# Mutating a minibinder against a HicB-like antitoxin domain

A phenylalanine on one of the target's strands is the landmark of this site, lying beside a proline-glycine loop and close to a short run of small residues. The target is a HicB-like antitoxin domain-containing protein from an unclassified Marinobacter, and the binder is a helical miniprotein of 66 residues. All structures and binding effects here come from computation, not experiment.

Target sequence: MIYAVYIFLGNETTAYGAEIPDIPGCFAASDEWDDLPAHMLDAFRLSMEGTAEEPPAPSTISSLEARYDFQGGIWMLFNTESGELRQPTSDH

Starting binder: SEEERKELLSEVFRNVRPYLSKKGLDQEVVFEKVVEIVGDKEEAAEIFKELMKVLGISNSASVFLQ

Folding the sequences together gives this model.
């Protein structure tokens, strides 16, 4: 499945952060951008550990923005099967 | 409930995220913030342990219960 993920852009001292609002308790942090997708996949797999329940249905970014006051970052799309992050708009 | 616990965990993450340092985690500062949110030191230790588990960070929550 593909989930909206909110990426908190770090700075010189603060790590990158990410969370999937549709899956409470599913979040990650990384010192390096390139490691963030793997950390998100680990968090997703941990959230599914020991449960027979299906994952929640993904929400649209606009519906999540209506429910959450996220600041200081950007939205991306996370593919829980491939572990890839991509921009929500076409190629640029 | 388990759902409420997971939502609390996400709220804790959002509040402590600025303190997650690229050169190392200041676990005392993060734990103090968790206590501020949760209000109970023993419960905060359990939430902090789960926070570290999700982030993949090794820790000993028992240090904060002493």
């Amino acid at each position: 499945m593909i989930y909206a993920v909110y990426i908190f852009l770090g700075n010189e001292t603060t790590a990158y952060g990410a969370e999937i609002p549709d899956i409470p308790g599913c979040f990650a942090a990384s010192d390096e951008w390139d490691d963030l997708p793997a950390h998100m996949l680990d968090a997703f797999r941990l959230s599914m550990e020991g449960t027979a329940e299906e994952p929640p249905a993904p929400s649209t970014i606009s519906s999540l923005e209506a429910r959450y006051d996220f600041q200081g970052g950007i939205w991306m799309l996370f593919n829980t099967e491939s572990g890839e992050l991509r921009q929500p708009t076409s190629d640029h | 409930s388990e759902e409420e616990r997971k939502e609390l965990l996400s709220e804790v993450f959002r509040n402590v995220r600025p303190y997650l340092s690229k050169k190392g985690l200041d676990q005392e500062v993060v734990f103090e913030k968790v206590v501020e949110i949760v209000g109970d030191k023993e419960e905060a230790a359990e939430i902090f342990k789960e926070l570290m588990k999700v982030l993949g960070i090794s820790n000993s929550a028992s240090v904060f219960l002493q």

The landmark is target Phe27. Mutations are always in the binder, and each design is built on the running best, initially the starting binder.

## Design 1: Lys6Arg, Phe13Glu, Arg14Leu

In the first helix, Lys6 touches target Pro24 and Gly25, Phe13 lies against target Phe8, Gly17, Phe27 and Ala28, and Arg14 forms a salt bridge with target Glu19.

There is reason to expect that these mutations make binding much weaker. No reliable pose emerges. Putting a carboxylate on a nonpolar patch and removing the salt bridge are both plausible costs.

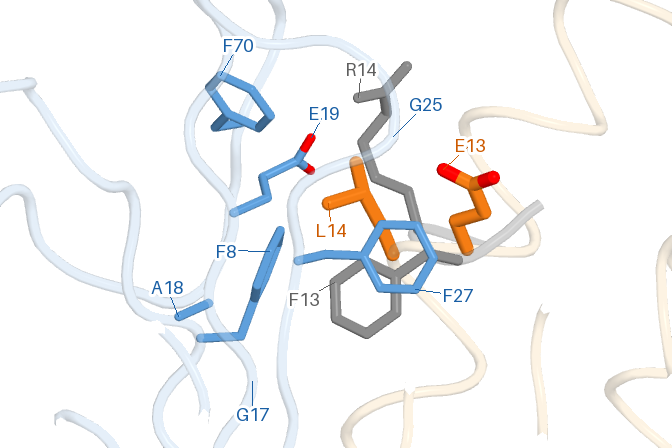
Phe13Glu and Arg14Leu overlaid on the earlier pose near target Phe8, Glu19 and Phe27, with old side chains gray, new ones orange and target residues blue. Dashes in these pictures mark polar contacts in a single prediction; the text goes by what most predictions agree on, which may be fewer bonds.

## Design 2: Leu9Lys, Ser10Ala, Lys22Phe, Leu51Asp

Leu9 and Leu51 rest on target Phe27, and Ser10 hydrogen-bonds to the target's Gly25 backbone. Loop residue Lys22 bonds to the backbone of target Asn11 and Thr13 and touches Thr14, Ala15 and Asp31.

Edited this way, the binder is predicted to bind far less strongly. Its placement becomes uncertain, perhaps because charges replace leucines beside an aromatic ring while side-chain hydrogen bonding is also removed.

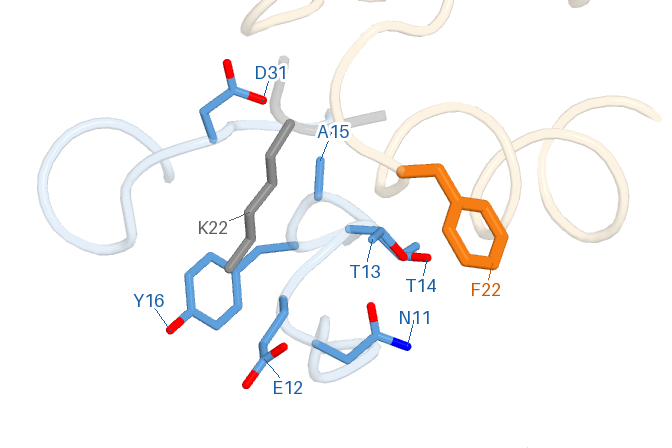
Lys22Phe overlaid on the earlier pose near target Asn11, Thr13 and Asp31.

## Design 3: Arg17Thr, Ser21Thr, Lys53Val

Arg17 touches target Phe8, Ser21 grazes target Thr13 and Asp31, and Lys53 leans on target Leu46.

The combination is predicted to be neutral for binding, and the running best stays. Thr17 still reaches Phe8, Thr21 remains peripheral, and Val53 only brushes Leu46. These positions seem to allow some latitude.

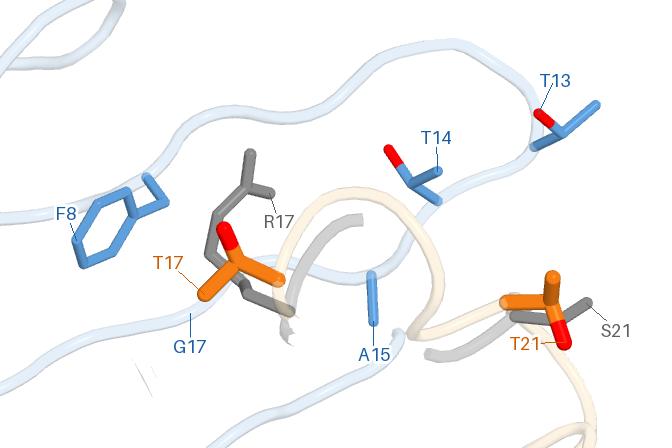
Arg17Thr and Ser21Thr near target Phe8, Thr13 and Ala15.

## Design 4: Arg17Trp, Val54Gln, Leu55Phe

Arg17 meets target Phe8. In the third helix, Val54 touches target Phe27, while Leu55 covers Phe27, Ala28 and Ala29.

Against the running best, the variant is at a disadvantage in predicted binding. Trp17 spreads over target Ala15, Tyr16, Gly17 and Ala29, Gln54 bonds to the target backbone at Gly25 and Phe27, and Phe55 keeps leucine's partners. However, binder Phe13 loses target Gly17 and Ala28, so the added bulk may be displacing it.

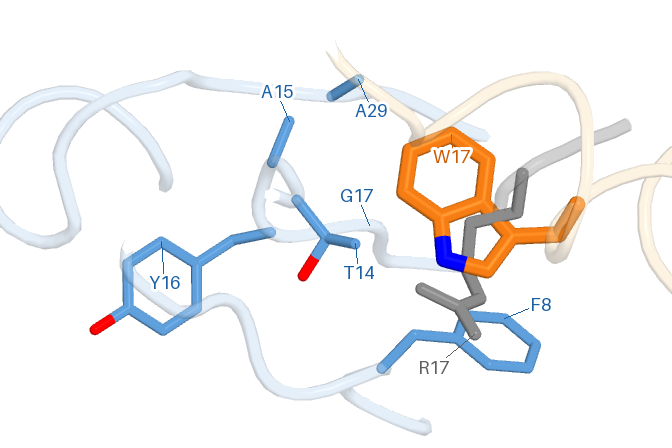
Arg17Trp beside target Phe8, Tyr16, Gly17 and Ala29.

## Design 5: Glu7Lys, Leu9Met, Lys22Arg, Val54Ala

Glu7 touches target Pro24, Leu9 and Val54 flank target Phe27, and Lys22 holds the target loop from Asn11 to Ala15.

In the model, these interface mutations disfavor binding. Lys7, Met9 and Ala54 keep their partners, but Arg22 retains only target Asp31. Positive charge alone apparently cannot reproduce lysine's fit, though the smaller Ala54 may also contribute.

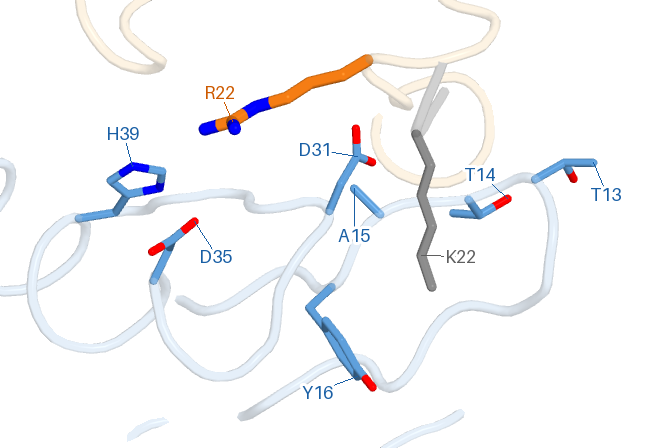
Lys22Arg near target Thr13, Ala15 and Asp31.

## Design 6: Phe13Tyr, Ser21Ala, Lys22Gly, Leu55Arg

Phe13 and Leu55 share target Phe27 and Ala28, Ser21 skims target Thr13, and Lys22 bonds to that same target loop.

We can expect these mutations to weaken binding greatly. The complex has no dependable pose. Arginine probably suits the nonpolar strand poorly and glycine removes the lysine's reach, so the tyrosine hydroxyl cannot be judged separately.

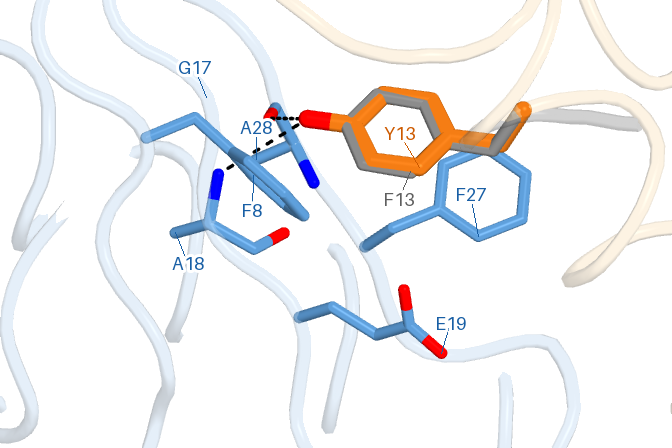
Phe13Tyr among target Phe8, Gly17, Glu19 and Phe27.

## Design 7: Arg17Gln, Gly24Asn, Val54Gln, Ser62Glu

Arg17 touches target Phe8 and Val54 touches target Phe27. Binder Gly24 and Ser62 have no lasting target contact.

With these changes, the binder is predicted to bind more strongly, and all four carry forward as the running best. Gln17 keeps Phe8 and bonds to the target's Ala15 backbone. Gln54 stays on Phe27 while bonding to target Ser47 and the backbone of Gly25 and Ala43. Asn24 and Glu62 make no steady contact.

An amide can both donate and accept hydrogen bonds, which plausibly suits the polar rim around Phe27. Gln54 also appears in design 4, however, so it does not guarantee a gain.

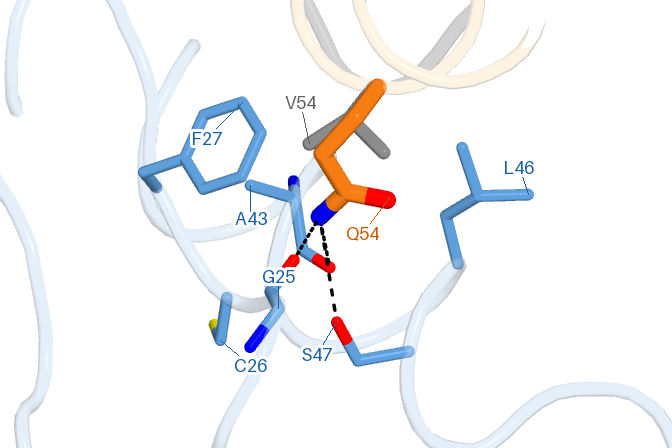
Val54Gln among target Gly25, Phe27, Ala43 and Ser47.

## Design 8: Lys6Asp, Leu9Val, Gln54Arg

Lys6 lies along target Pro24 and Gly25, Leu9 touches target Phe27, and Gln54 links target Gly25, Ala43 and Ser47.

This set is predicted to be unfavorable for binding. Asp6 keeps the backbone bond to Gly25 but packs less widely, and Val9 still meets Phe27. Arg54 keeps the Gly25 bond and reaches target Leu46, yet loses Ala43 and Ser47, suggesting a poorer match than the amide.

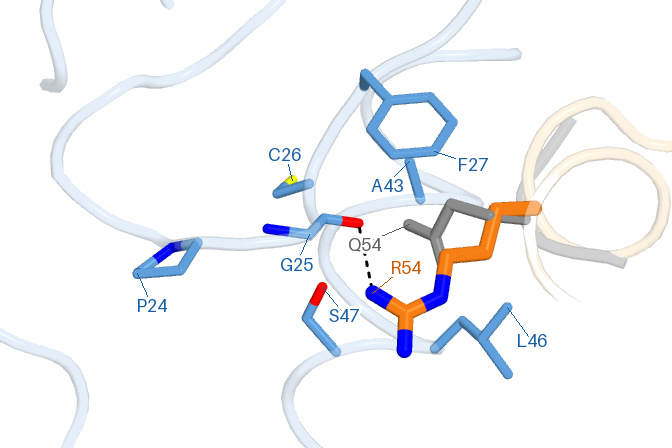
Gln54Arg near target Gly25, Phe27, Leu46 and Ser47.

## Design 9: Phe13Leu, Leu20Ile, Lys22Ala, Lys23Tyr

Phe13 spans the target's strands. The backbones of Leu20 and Lys23 bond to target Ala15 and Asp31 respectively, and Lys22 engages target Asn11 and Thr13.

Compared for predicted binding, the running best wins by a wide margin. The variant finds no convincing pose, possibly because the aromatic packing and the loop attachment are disturbed together.

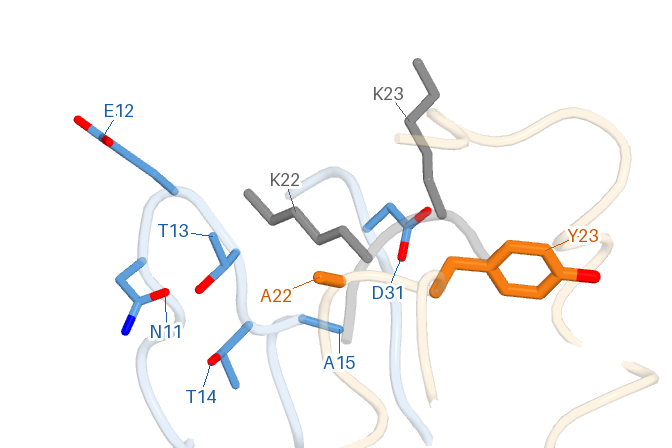
Lys22Ala and Lys23Tyr overlaid on the earlier pose near target Asn11, Thr13 and Asp31.

## Design 10: Glu3Arg, Ile57Leu, Ser60Lys

Glu3 in the first helix, and Ile57 and Ser60 in the fourth, make no steady contact with the target.

These mutations are computed to favor binding, and all three join the running best. Arg3 just grazes target Pro24, while Leu57 and Lys60 stay off the interface. The contacts do not explain the gain. Added positive charge facing an acidic target, or better helix stability, might.

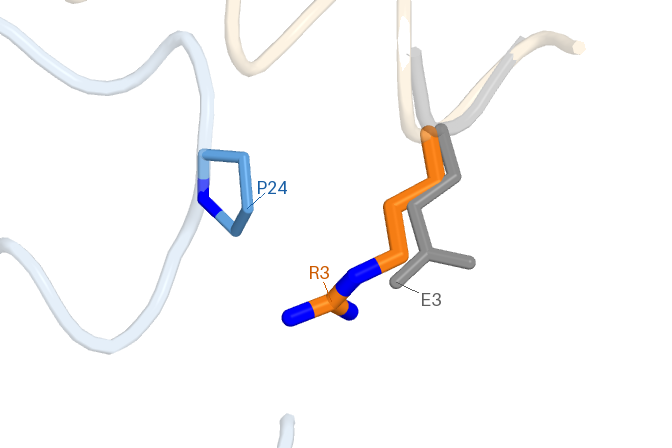
Glu3Arg beside target Pro24.

## Design 11: Val30Ile, Phe48His, Glu50Leu

Val30 in the second helix, and Phe48 and Glu50 in the third, have no persistent target partners.

There is reason to expect weaker binding. The new residues also stay clear of the target, and binder Arg14 loses a contact with target Tyr68. An indirect effect on the binder's fold is possible, but the interface offers little explanation.

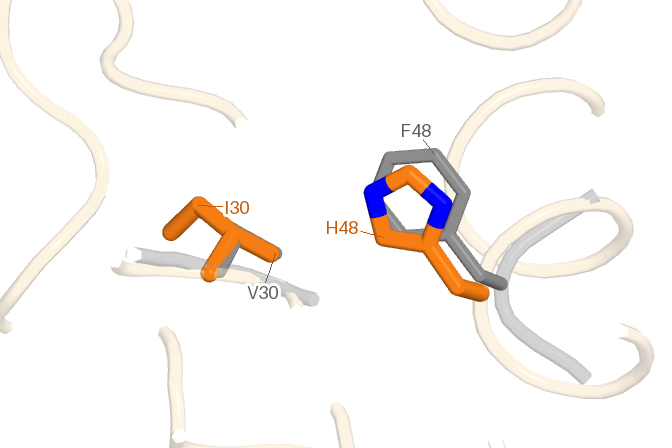
Val30Ile and Phe48His, with no target residue near enough to draw.

## Design 12: Arg3Val, Leu9Val, Phe13Ile, Gln54Trp

Arg3 brushes target Pro24. Leu9, Phe13 and Gln54 surround target Phe27, with Gln54 also hydrogen-bonding nearby.

So edited, the binder is expected to bind much less strongly. No pose is trustworthy. Beta-branched residues may fit the first helix poorly, and tryptophan cannot mimic glutamine's bonding pattern.

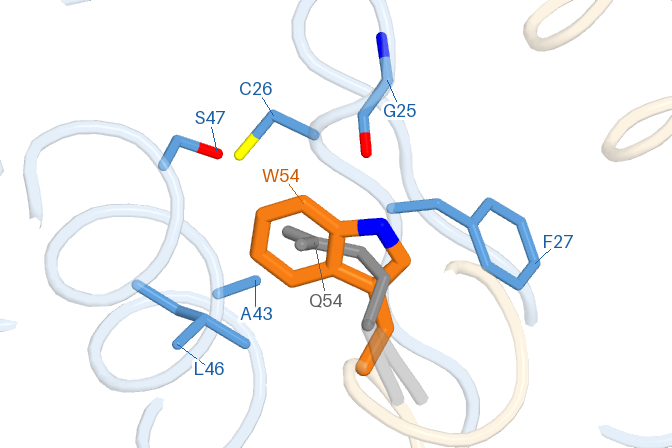
Gln54Trp near target Gly25, Phe27, Ala43 and Ser47.

## Design 13: Leu20Trp, Ser21Gln, Lys22Ser, Lys53His

Leu20 pairs with the target's Ala15 backbone, Ser21 skims target Thr13, Lys22 bonds to target Asn11 and Thr13, and Lys53 touches target Leu46.

The set is predicted to be highly unfavorable for binding. Trp20 reaches target Phe8, Gly17 and Ala29, and Gln21 bonds to the backbone of target Leu9 and Ala15. But Ser22 and His53 only graze the target, and binder Gln17 and Lys23 lose their hydrogen bonds. The rearranged loop's new contacts apparently cannot repay those losses.

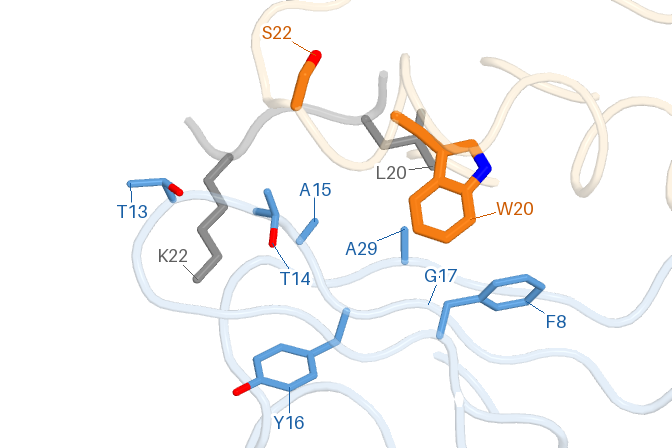
Leu20Trp and Lys22Ser near target Phe8, Thr13, Gly17 and Ala29.

## Design 14: Arg3His, Leu9Gln, Phe13Met, Lys22Tyr

Arg3 skims target Pro24, Leu9 and Phe13 meet target Phe27, and Lys22 lies along target Thr13 to Ala15.

In predicted binding, the running best holds a large advantage. The variant cannot be placed reliably. A polar residue at 9 and a flexible one at 13 probably loosen the packing, while tyrosine lacks lysine's shape and charge.

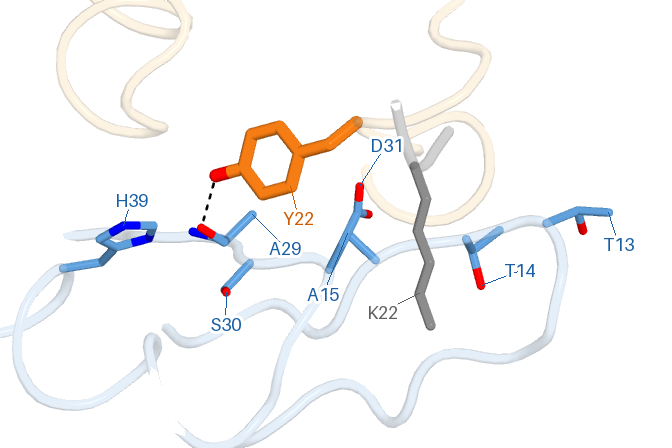
Lys22Tyr near target Thr13, Ala15 and Asp31.

## Design 15: Leu9Met, Arg14Leu, Ser21His, Gln54Tyr

Leu9 touches target Phe27, Arg14 pairs with target Glu19, Ser21 grazes target Thr13, and Gln54 bonds to target Gly25, Ala43 and Ser47.

These interface mutations strongly disfavor binding in the model. Met9 keeps Phe27 and His21 stays marginal. Leu14 touches target Phe8, Glu19 and Phe70 without a salt bridge, and Tyr54 meets target Phe27 and Leu46 without hydrogen bonds. Packing seems a poor substitute for those polar links.

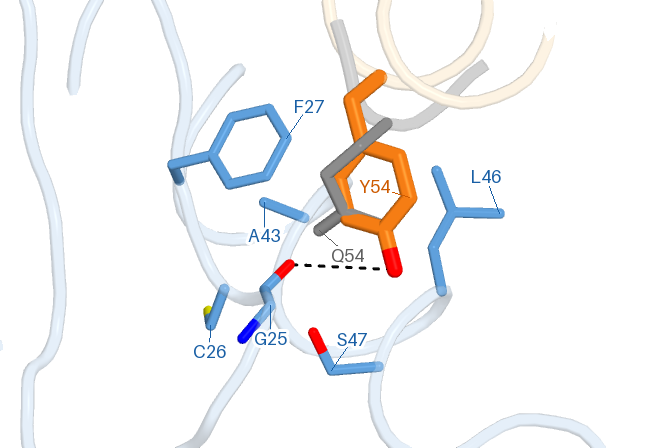
Gln54Tyr near target Phe27, Leu46 and Ser47.

## Design 16: Arg14Asn, Gln17Met, Gln54Lys, Leu55Tyr

Arg14 bridges to target Glu19, Gln17 bonds to target Ala15, and Gln54 and Leu55 sit on target Phe27.

Much weaker binding is to be expected from these mutations. The pose is unresolved. Losing the salt bridge and both glutamine amides could contribute, as could crowding from tyrosine.

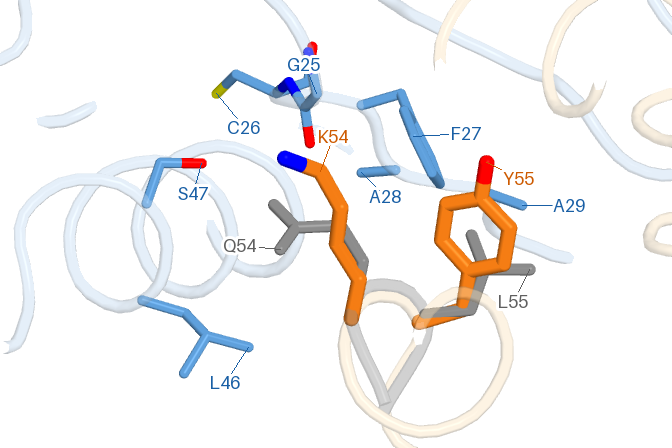
Gln54Lys and Leu55Tyr overlaid on the earlier pose near target Phe27, Ala28 and Ser47.

## Design 17: Ser10Thr, Lys22Trp, Lys23Asn

Ser10 bonds to the target's Gly25 backbone, Lys22 to target Asn11 and Thr13, and the Lys23 backbone to target Asp31.

With these edits, the binder is predicted to bind far less strongly. Thr10 and Asn23 preserve their bonds. Trp22 shifts onto target Ala15, Ala29 and Asp31 and abandons Asn11 and Thr13, making it the likeliest cause.

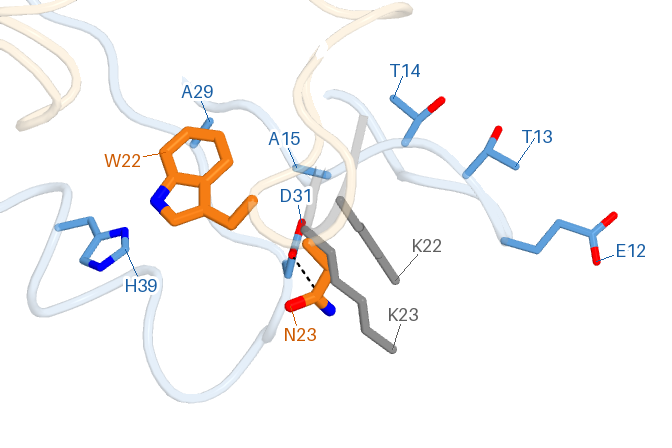
Lys22Trp and Lys23Asn near target Thr13, Ala29 and Asp31.

## Design 18: Leu9Ala, Ser10Asp, Pro18Arg, Leu51Pro

Leu9 and Leu51 contact target Phe27, Ser10 bonds to target Gly25, and Pro18 brushes target Thr14.

The combination is computed to be very unfavorable for binding. No credible pose results. Alanine may leave a gap beside Phe27, aspartate lacks serine's hydroxyl donor, and proline probably distorts the third helix.

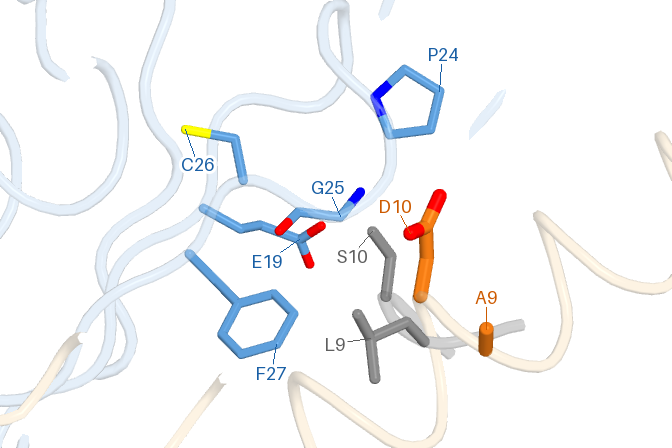
Ser10Asp and Leu9Ala overlaid on the earlier pose near target Glu19, Gly25 and Phe27.

## Design 19: Gln17Arg, Gln27Glu, Glu62Ser

Gln17 touches target Phe8 and bonds to target Ala15. Binder Gln27 and Glu62 have no steady target contact.

Against the running best, predicted binding is about a tie, so nothing carries forward. Arg17 touches target Phe8 and Gly17 without the Ala15 bond, and the other two stay off the interface. Since this undoes half of design 7, that gain may owe more to Gln54 or Asn24, though neither is isolated.

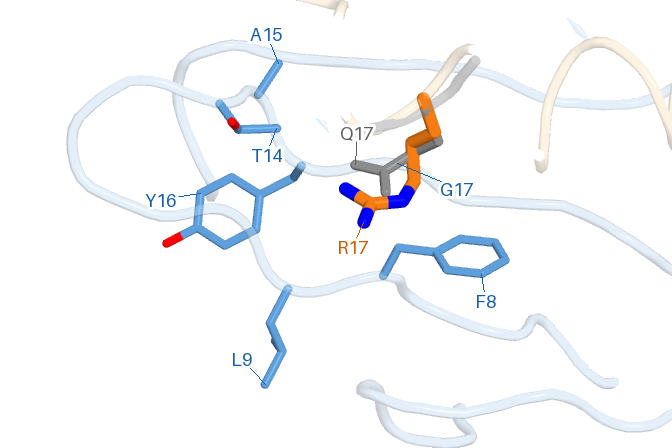
Gln17Arg near target Phe8, Ala15 and Gly17.

## The final binder

Design 10 is the best overall, with a confidently modelled interface and better predicted binding than the start. It carries Glu3Arg, Arg17Gln, Gly24Asn, Val54Gln, Ile57Leu, Ser60Lys and Ser62Glu.

Final sequence: SERERKELLSEVFRNVQPYLSKKNLDQEVVFEKVVEIVGDKEEAAEIFKELMKQLGLSNKAEVFLQ

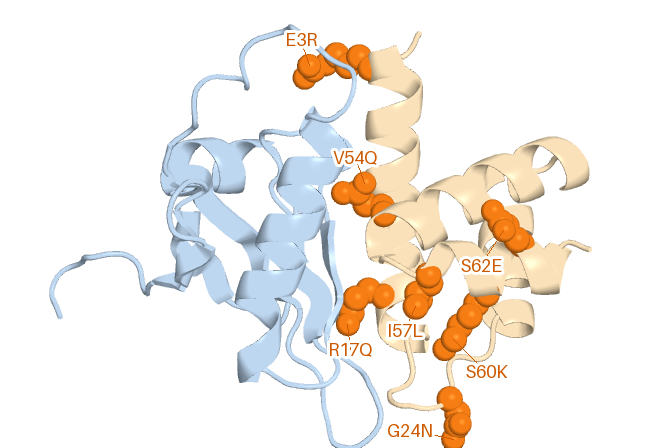
The final complex, with the target pale blue, the binder pale orange and side chains that differ from the start as orange spheres.

## What this target wants

The predictions favor a nonpolar center, with binder Phe13 across target Phe8, Gly17, Phe27 and Ala28, and leucines at binder positions 9, 51 and 55 around Phe27. Every design replacing one of these fares worse, although always alongside other mutations.

Around that center they favor specific polar partners: a small hydroxyl at binder 10 for target Gly25, Arg14 for target Glu19, Lys22 for the target backbone at Asn11 and Thr13, and Gln54 for target Gly25, Ala43 and Ser47. The binder's backbone at 20 to 23 should stay paired with the target. Positions 17, 21 and 53 appear to tolerate modest changes.

The predictions argue against charges in the nonpolar center, proline in the third helix, and bulky aromatics at 17, 20, 22 or 54, even when they add contacts.